The target is a helix-turn-helix transcriptional regulator from Alphaproteobacteria, possibly a single domain of it: MELTQELCKAARGLKQWSVKELAEASGLSVDTLRSFESGRTKRLSVGNQNAAVTAFEAAGIEFIPENGGGAGVRFSERGVDGQ

The starting binder is a nanobody, numbered sequentially along its chain: EVQLLESGGGLVQAGDSLRLSCAASGRTFRLNGMGWFRQAPGKEREFVAAIRLYKGRTYYADSVKGRFTISRDNAKNTVYLQMNSLKPEDTAIYYCAAMLLAIRNGKIVKVYPKYWGQGTQVTVSS

Predicted complex (target, then binder):
């Protein structure tokens, strides 16, 4: 599954993370992430994609691959953050 | 905001056990970890242990591995540090922290504490 700029922005939205918080959790630079999410960089390298996906998964986000519908993102556990 | 309240510190003898508790209140969903740091007199605050808030994986400093166990009660939003086989060098103020963990290849490469408790004193006499 490819991490698109749209999926990345959506995942950040679910966690209410700034780009800085994603950078901290993933170890990627803020500039790298800003360039990706703005469209200046069309895709992250495989290594950078894995770092970002790992950071989101460690924070309770899962990505859903295409399976007849489009790819998506959701919380991995029901009710943990939804008091 | 997140508020952290530690308890369980005290004076014990070398070889004894002690359990620290950290009760969190407030919303932790922007974070991915909770854990413990400690600060001995004249030294910098150092990492002791952390637990991921999602899927519960634990991490320990080498100096405490095998002796300390971190755990979490999700229902009570409480994290525990079970400290066994205590040594005089474990003497410190222990701080609970809520944080972002940067994890690569199954290891913590950096921690970003966002909220701190007030600390609880642990003193281990020889």
């Amino acid at each position: 599954m490819e991490l698109t700029q749209e999926l990345c922005k959506a995942a950040r939205g679910l966690k209410q993370w700034s780009v800085k918080e994603l950078a901290e959790a993933s170890g990627l630079s803020v500039d790298t992430l800003r360039s990706f999410e703005s469209g200046r960089t069309k895709r992250l390298s495989v290594g950078n994609q894995n770092a970002a996906v790992t950071a989101f998964e460690a924070a309770g986000i899962e990505f859903i691959p295409e399976n007849g519908g489009g790819a998506g993102v959701r919380f991995s556990e029901r009710g943990v953050d939804g008091q | 905001e997140v508020q952290l309240l530690e308890s369980g510190g005290g004076l014990v003898q070398a070889g004894d056990s002690l359990r620290l508790s950290c009760a969190a209140s407030g919303r932790t969903f922007r974070l991915n970890g909770m854990g413990w740091f400690r600060q001995a007199p004249g030294k910098e605050r150092e990492f002791v242990a952390a637990i991921r808030l999602y899927k519960g994986r634990t991490y320990y400093a080498d100096s405490v591995k095998g002796r300390f166990t971190i755990s979490r009660d999700n229902a009570k939003n409480t994290v525990y540090l079970q400290m066994n086989s205590l040594k005089p060098e474990d003497t410190a103020i222990y701080y609970c922290a809520a944080m972002l963990l940067a994890i690569r290849n199954g290891k913590i490469v950096k921690v970003y504490p966002k909220y701190w408790g007030q600390g609880t004193q642990v003193t281990v006499s020889s």

All structures and outcomes here come from computation, and none has been measured in an experiment.

What happens when the binder takes R to S at position 30 and L to R at position 100? R30, in CDR1, hydrogen-bonds to the target's Q16 and W17 and forms a salt bridge with its E21, while L100, in CDR3, rests against W17 and E21. The variant scores far below the starting design, which remains the baseline. No reliable binding pose emerges. Serine probably cannot reach E21, and an arginine at 100 evidently does not compensate.

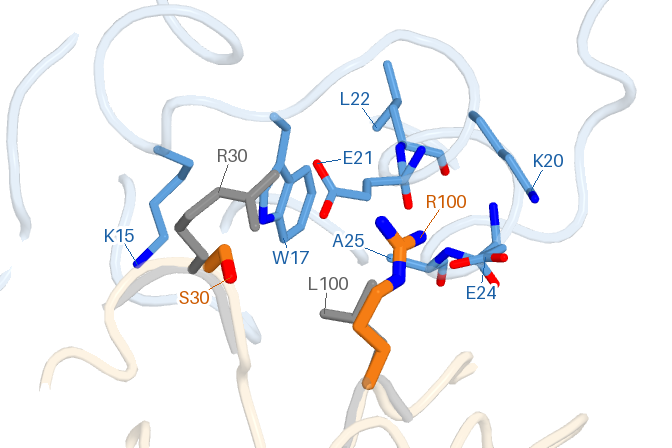
R to S at 30 and L to R at 100 near target W17 and E21, with old side chains gray, new ones orange and target residues blue. Dashes in these pictures mark polar contacts in a single prediction; the text goes by what most predictions agree on, which may be fewer bonds.

How about R to N at position 30 with L to H at position 100, the same two neighbors of target W17 and E21? This pair is also computed to be strongly unfavorable. The binder cannot be placed with confidence, perhaps because asparagine lacks the charge and histidine is a more polar cover for the tryptophan.

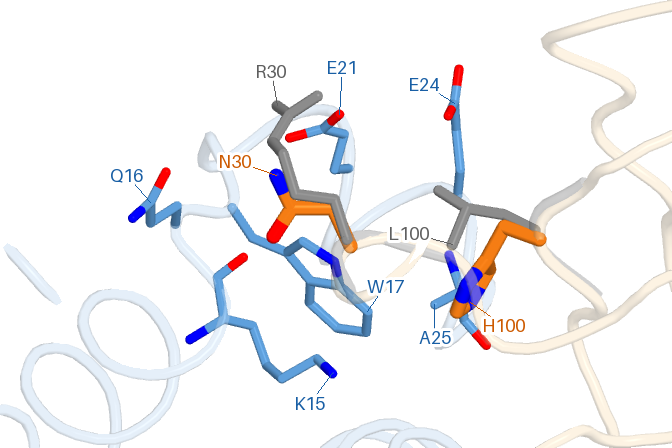
R to N at 30 and L to H at 100 beside target Q16, W17 and E21.

Suppose both mutations fall in CDR1: F to S at position 29 and R to S at position 30? Next to the arginine's polar network, F29 lies against target K15, Q16 and D81, and its backbone hydrogen-bonds to K15. Predicted binding is much weaker, and the pose is uncertain. Two small serines likely leave too little surface to hold the loop against the target.

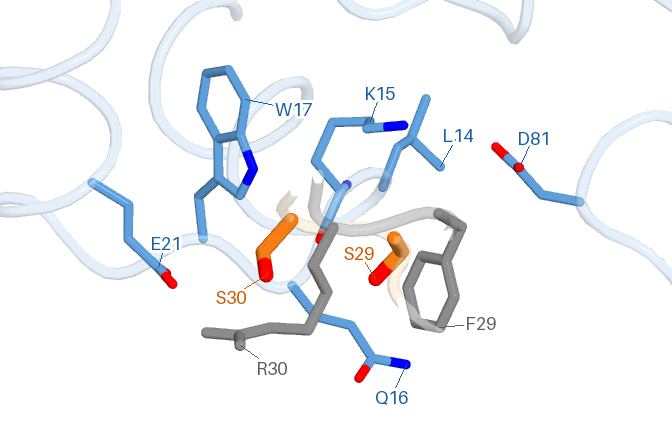
F to S at 29 and R to S at 30 near target K15, Q16, W17 and E21.

What follows from R to N at position 27 and G to P at position 56? R27, in CDR1, only grazes target D81, and G56, in CDR2, has no lasting contact. The variant scores above the baseline and replaces it. N27 just brushes target G82 and P56 still makes no steady contact, so contacts do not explain the gain. Proline may stiffen the loop, but neither mutation is tested alone.

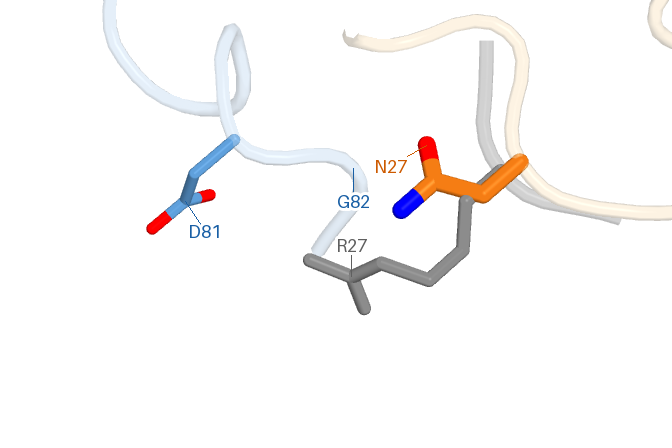
R to N at 27 beside target D81 and G82.

The next step brings Y to E at position 54 and L to V at position 101; how does it fare? Y54, in CDR2, hydrogen-bonds to target K15 and covers A59, G60 and V80, whereas L101, in CDR3, hardly meets target A25. It falls far below the baseline, without a dependable pose. Glutamate could in principle pair with K15, but it is probably a poor substitute for a ring on that largely nonpolar patch.

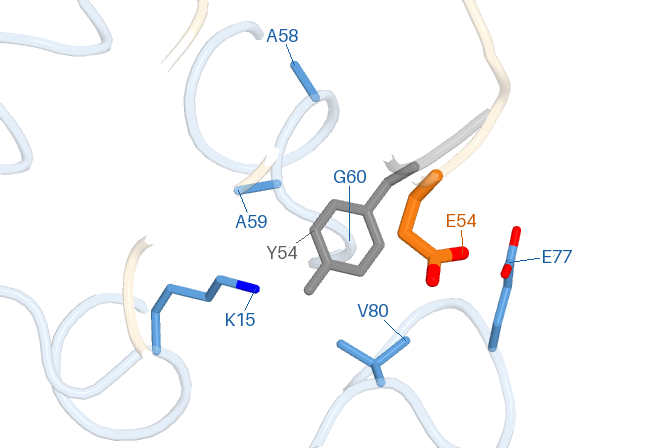
Y to E at 54 near target K15, A59, G60 and V80.

What do K to R at position 55 and A to L at position 102 do? K55, in CDR2, skims target E77, and A102, in CDR3, skims target E24 and A25. This design is predicted to bind more tightly and becomes the baseline. R55 forms a salt bridge with target E62, and L102 settles against target S26 and G27. Longer side chains seem to turn near misses into contacts, though their shares of the gain are unknown.

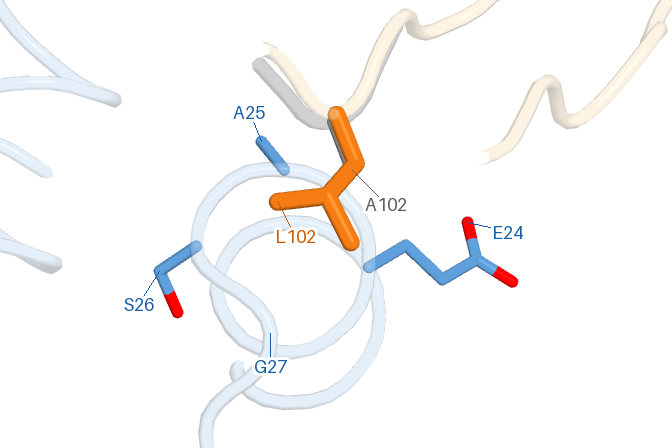
A to L at 102 beside target E24, A25, S26 and G27.

Now consider R to Y at position 30 and Y to I at position 54: what is the effect? The old residues engage the target's Q16, W17 and E21 and its K15, A59, G60 and V80, respectively. The change is computed to be highly unfavorable, and no trustworthy complex results. Tyrosine cannot form the salt bridge and isoleucine has no hydroxyl for K15, so two polar anchors are presumably lost together.

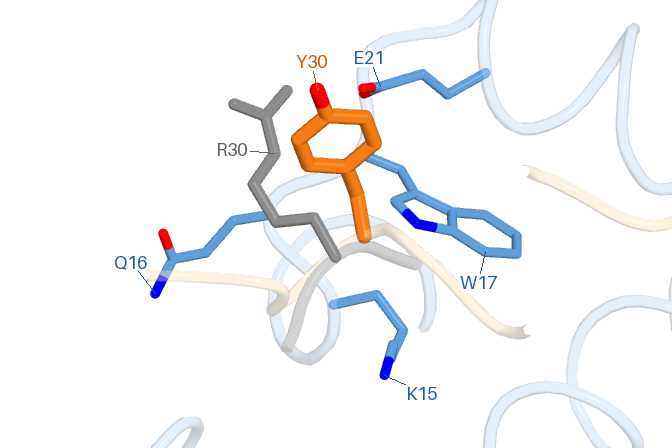
R to Y at 30 near target K15, Q16, W17 and E21.

Where do L to Q at position 31 and Y to F at position 112 lead? L31, in CDR1, has only a glancing contact with target K15, and Y112, in CDR3, leans on target E24. The pair scores above the baseline, and both mutations are carried forward. Q31 and F112 make the same contacts as their predecessors, which leaves the gain unexplained, although the tyrosine hydroxyl appears dispensable.

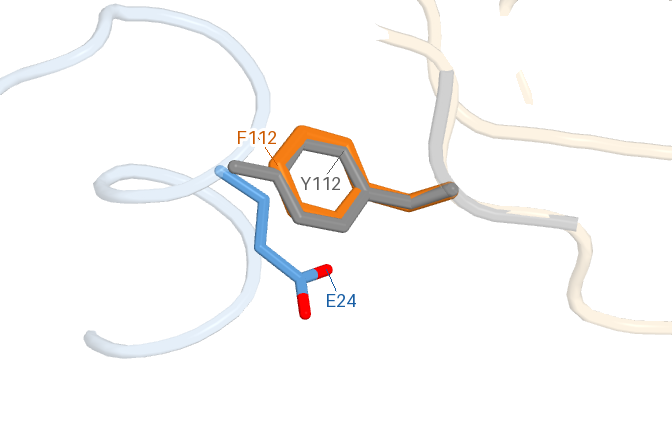
Y to F at 112 beside target E24.

What about N to G at position 32 with R to E at position 52? N32, in CDR1, sits against target A59, and R52, in CDR2, against target A58. The variant is predicted to bind far more weakly, and its placement is unresolved. Glycine removes a side chain, while glutamate shortens another and reverses its charge, so the cover over both alanines may be lost.

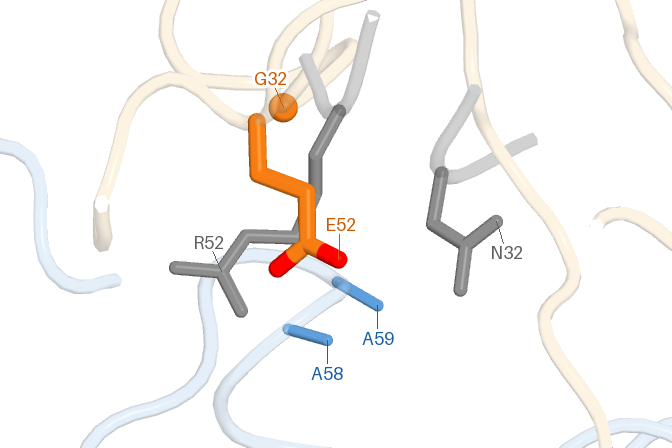
N to G at 32 and R to E at 52 near target A58 and A59.

How does CDR3 respond to L to V at position 101 and F to I at position 112? L101 is at the fringe of target A25, and F112 lies against target E24. The design scores well below the baseline, by a large margin. V101 and I112 keep those same contacts, so the cause is not evident; a branched side chain may fit E24 less well than a flat ring.

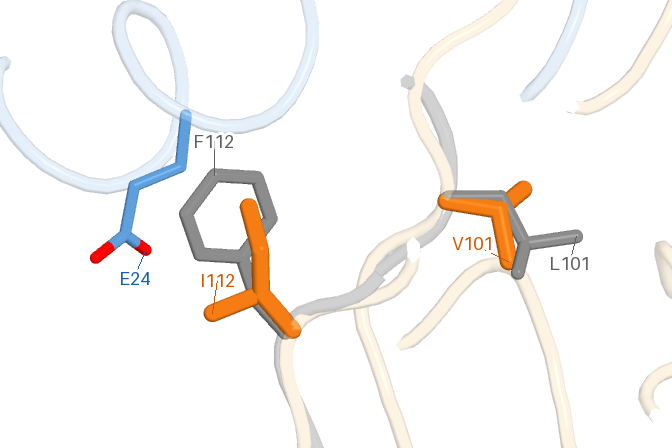
L to V at 101 and F to I at 112, shown with target E24.

What if the step is L to N at position 100 and F to L at position 112? L100 covers target W17 and E21, and F112 covers target E24. Computed binding weakens greatly, and no convincing pose is found. A polar asparagine probably suits the tryptophan less than leucine does, and the ring at 112 is gone as well.

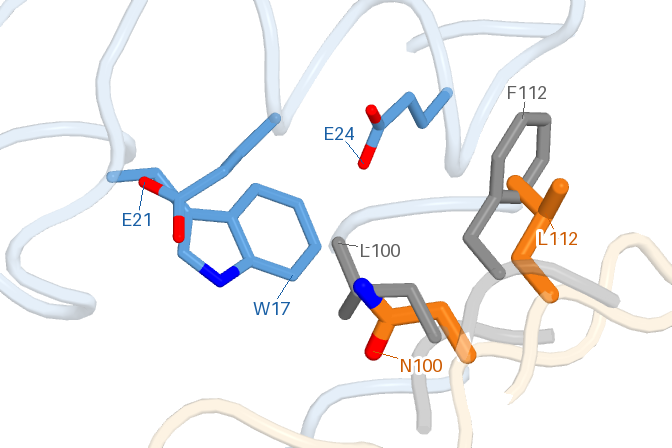
L to N at 100 and F to L at 112 near target W17, E21 and E24.

And L to F at position 101 together with F to I at position 112, again the residues near target A25 and E24? This combination is computed to be very unfavorable. Once more the contacts are unchanged. Isoleucine at 112 has now fared badly with both a smaller and a larger residue at 101, which casts suspicion on it without isolating it.

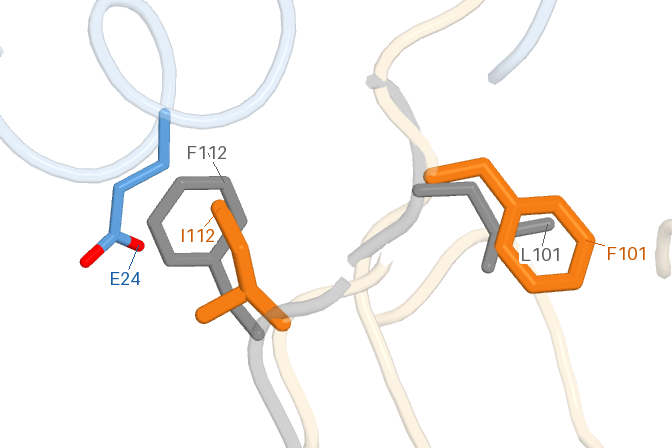
L to F at 101 and F to I at 112, shown with target E24.

What comes of R to N at position 30 and F to Y at position 112? R30 holds target Q16, W17 and E21, and F112 touches target E24. The result scores far below the baseline. N30 keeps contact with Q16 and the backbone bond to W17, but loses the Q16 hydrogen bond and the salt bridge, and binder F29 leaves target L14. Y112 still meets E24, as in earlier baselines, so position 30 is the likelier cause.

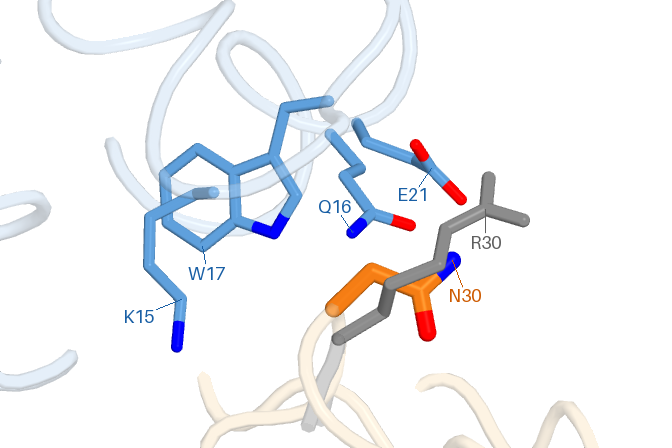
R to N at 30 near target Q16, W17 and E21.

How does the binder take N to G at position 32 and L to F at position 102? N32 touches target A59, and L102 touches target S26 and G27. Much weaker binding is predicted. F102 adds target A25 and binder Y54 adds target S76, but G32 has no stable contact, and binder F29 no longer nestles against target L14, K15 and Q16. The additions apparently cannot offset a loosened CDR1.

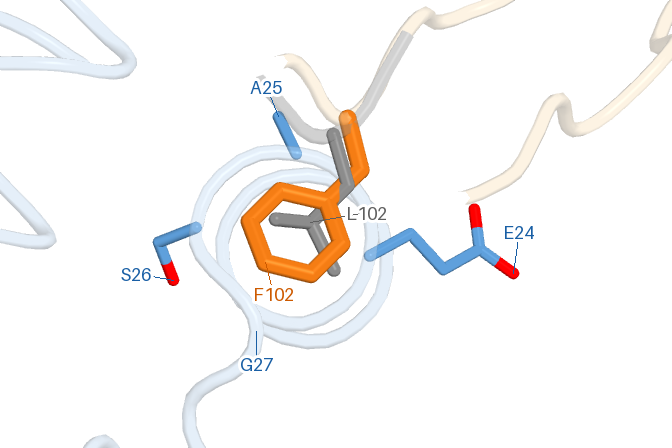
L to F at 102 beside target A25, S26 and G27.

What is the effect of F to W at position 29 and R to I at position 30? In this baseline F29 fits among target L14, K15, Q16, F75 and V80, and R30 bridges to target E21. The step is computed to be strongly unfavorable, with no well-defined pose. Isoleucine offers neither charge nor side-chain hydrogen bonds, and tryptophan may be too bulky.

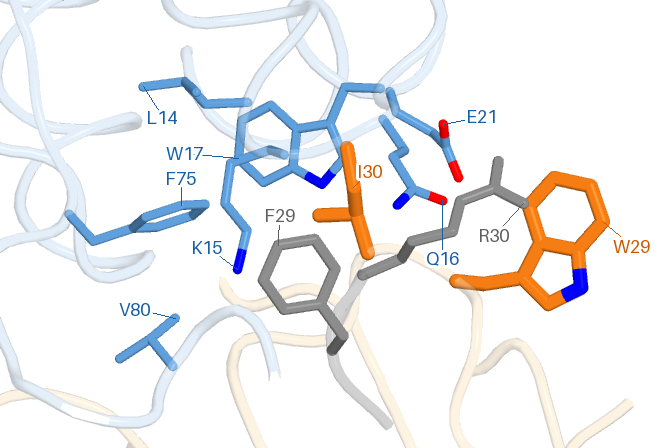
F to W at 29 and R to I at 30 near target L14, K15, E21 and F75.

What if F to W at position 29 comes with R to N at position 30, replacing those same contacts? The variant lands far below the baseline. W29 keeps target L14, K15 and Q16 but trades F75 and V80 for D81 and G82, suggesting that the larger ring is displaced from the hydrophobic spot. N30 retains only the backbone bond to target W17, and binder R52 loses target A58.

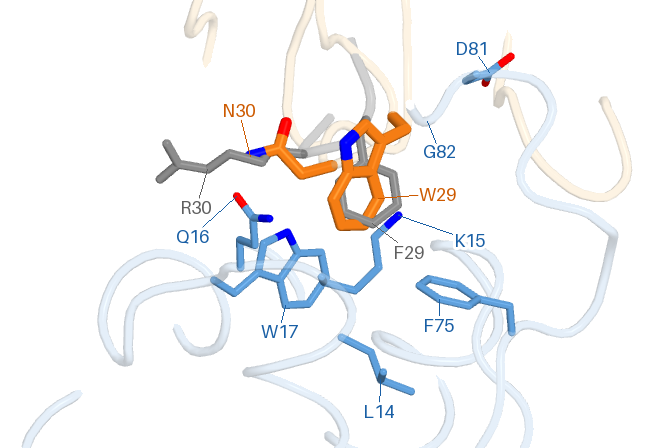
F to W at 29 and R to N at 30 near target K15, W17, F75 and D81.

Next come R to K at position 30 and L to F at position 101; what do they do? R30 binds target Q16, W17 and E21, while L101 just reaches target A25. The design is predicted to bind more weakly, a plain loss though not a large one. K30 keeps the salt bridge and the W17 backbone bond and lies against W17, but gives up Q16; F101 remains marginal. Positive charge probably preserves part of the anchor, while arginine's broader head can also engage Q16.

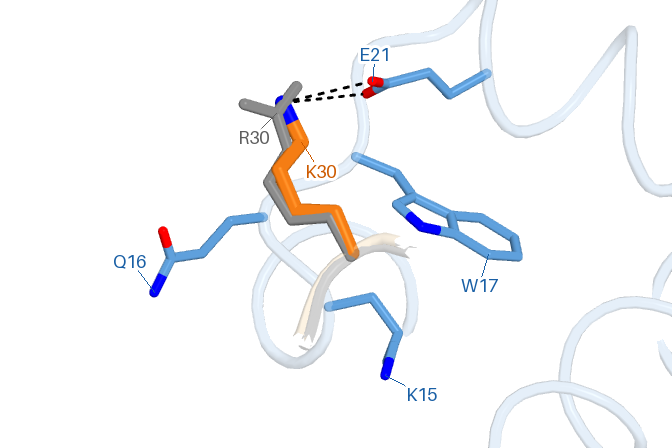
R to K at 30 beside target Q16, W17 and E21.

How do R to L at position 30 and N to Q at position 32 compare? R30 ties into target Q16, W17 and E21, and N32 abuts target A59. They score far below the baseline, and the binder's position is uncertain. Leucine cannot pair with E21, and the longer glutamine may crowd A59.

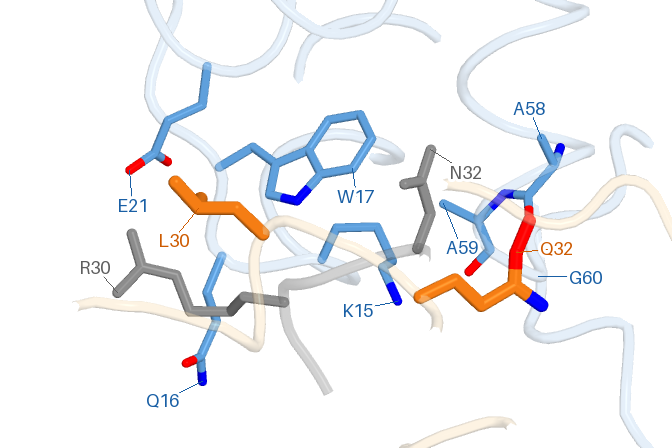
R to L at 30 and N to Q at 32 near target W17, E21 and A59.

The best design overall carries R to N at position 27, L to Q at 31, K to R at 55, G to P at 56, A to L at 102 and Y to F at 112. It scores far above the start, with a confidently predicted interface.

Its sequence is: EVQLLESGGGLVQAGDSLRLSCAASGNTFRQNGMGWFRQAPGKEREFVAAIRLYRPRTYYADSVKGRFTISRDNAKNTVYLQMNSLKPEDTAIYYCAAMLLLIRNGKIVKVFPKYWGQGTQVTVSS

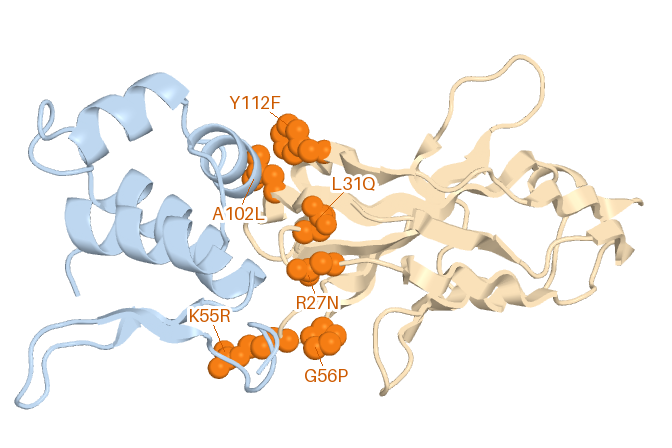
The final complex, with the target pale blue, the binder pale orange and side chains that differ from the start as orange spheres.

For this target, the predictions favor an arginine at binder position 30, bonding to target Q16, W17 and E21, beside a phenylalanine at 29 that fits among target L14, K15, Q16, F75 and V80. Binder Y54 supplies a ring for target A59, G60 and V80 and a hydrogen bond to K15, while binder N32 and R52 cover target A59 and A58. Binder R55 ends up with a backbone hydrogen bond to target E77, so its salt bridge to E62 should not be relied on.

In CDR3, they favor leucine at 100 against target W17 and E21, leucine at 102 against target S26 and G27, and an aromatic ring at 112 against target E24. Binder R104 adds a hydrogen bond to the target's S26 backbone and K114 a salt bridge to its E24, though neither is varied.

They disfavor replacing R30, especially with an uncharged residue, as well as resizing F29, removing the ring at 54 or 112, putting glycine at 32 or making 100 polar. Since mutations always come in pairs, these are inferences about individual positions. The computed gains come from changes at the margins that leave the central contacts intact.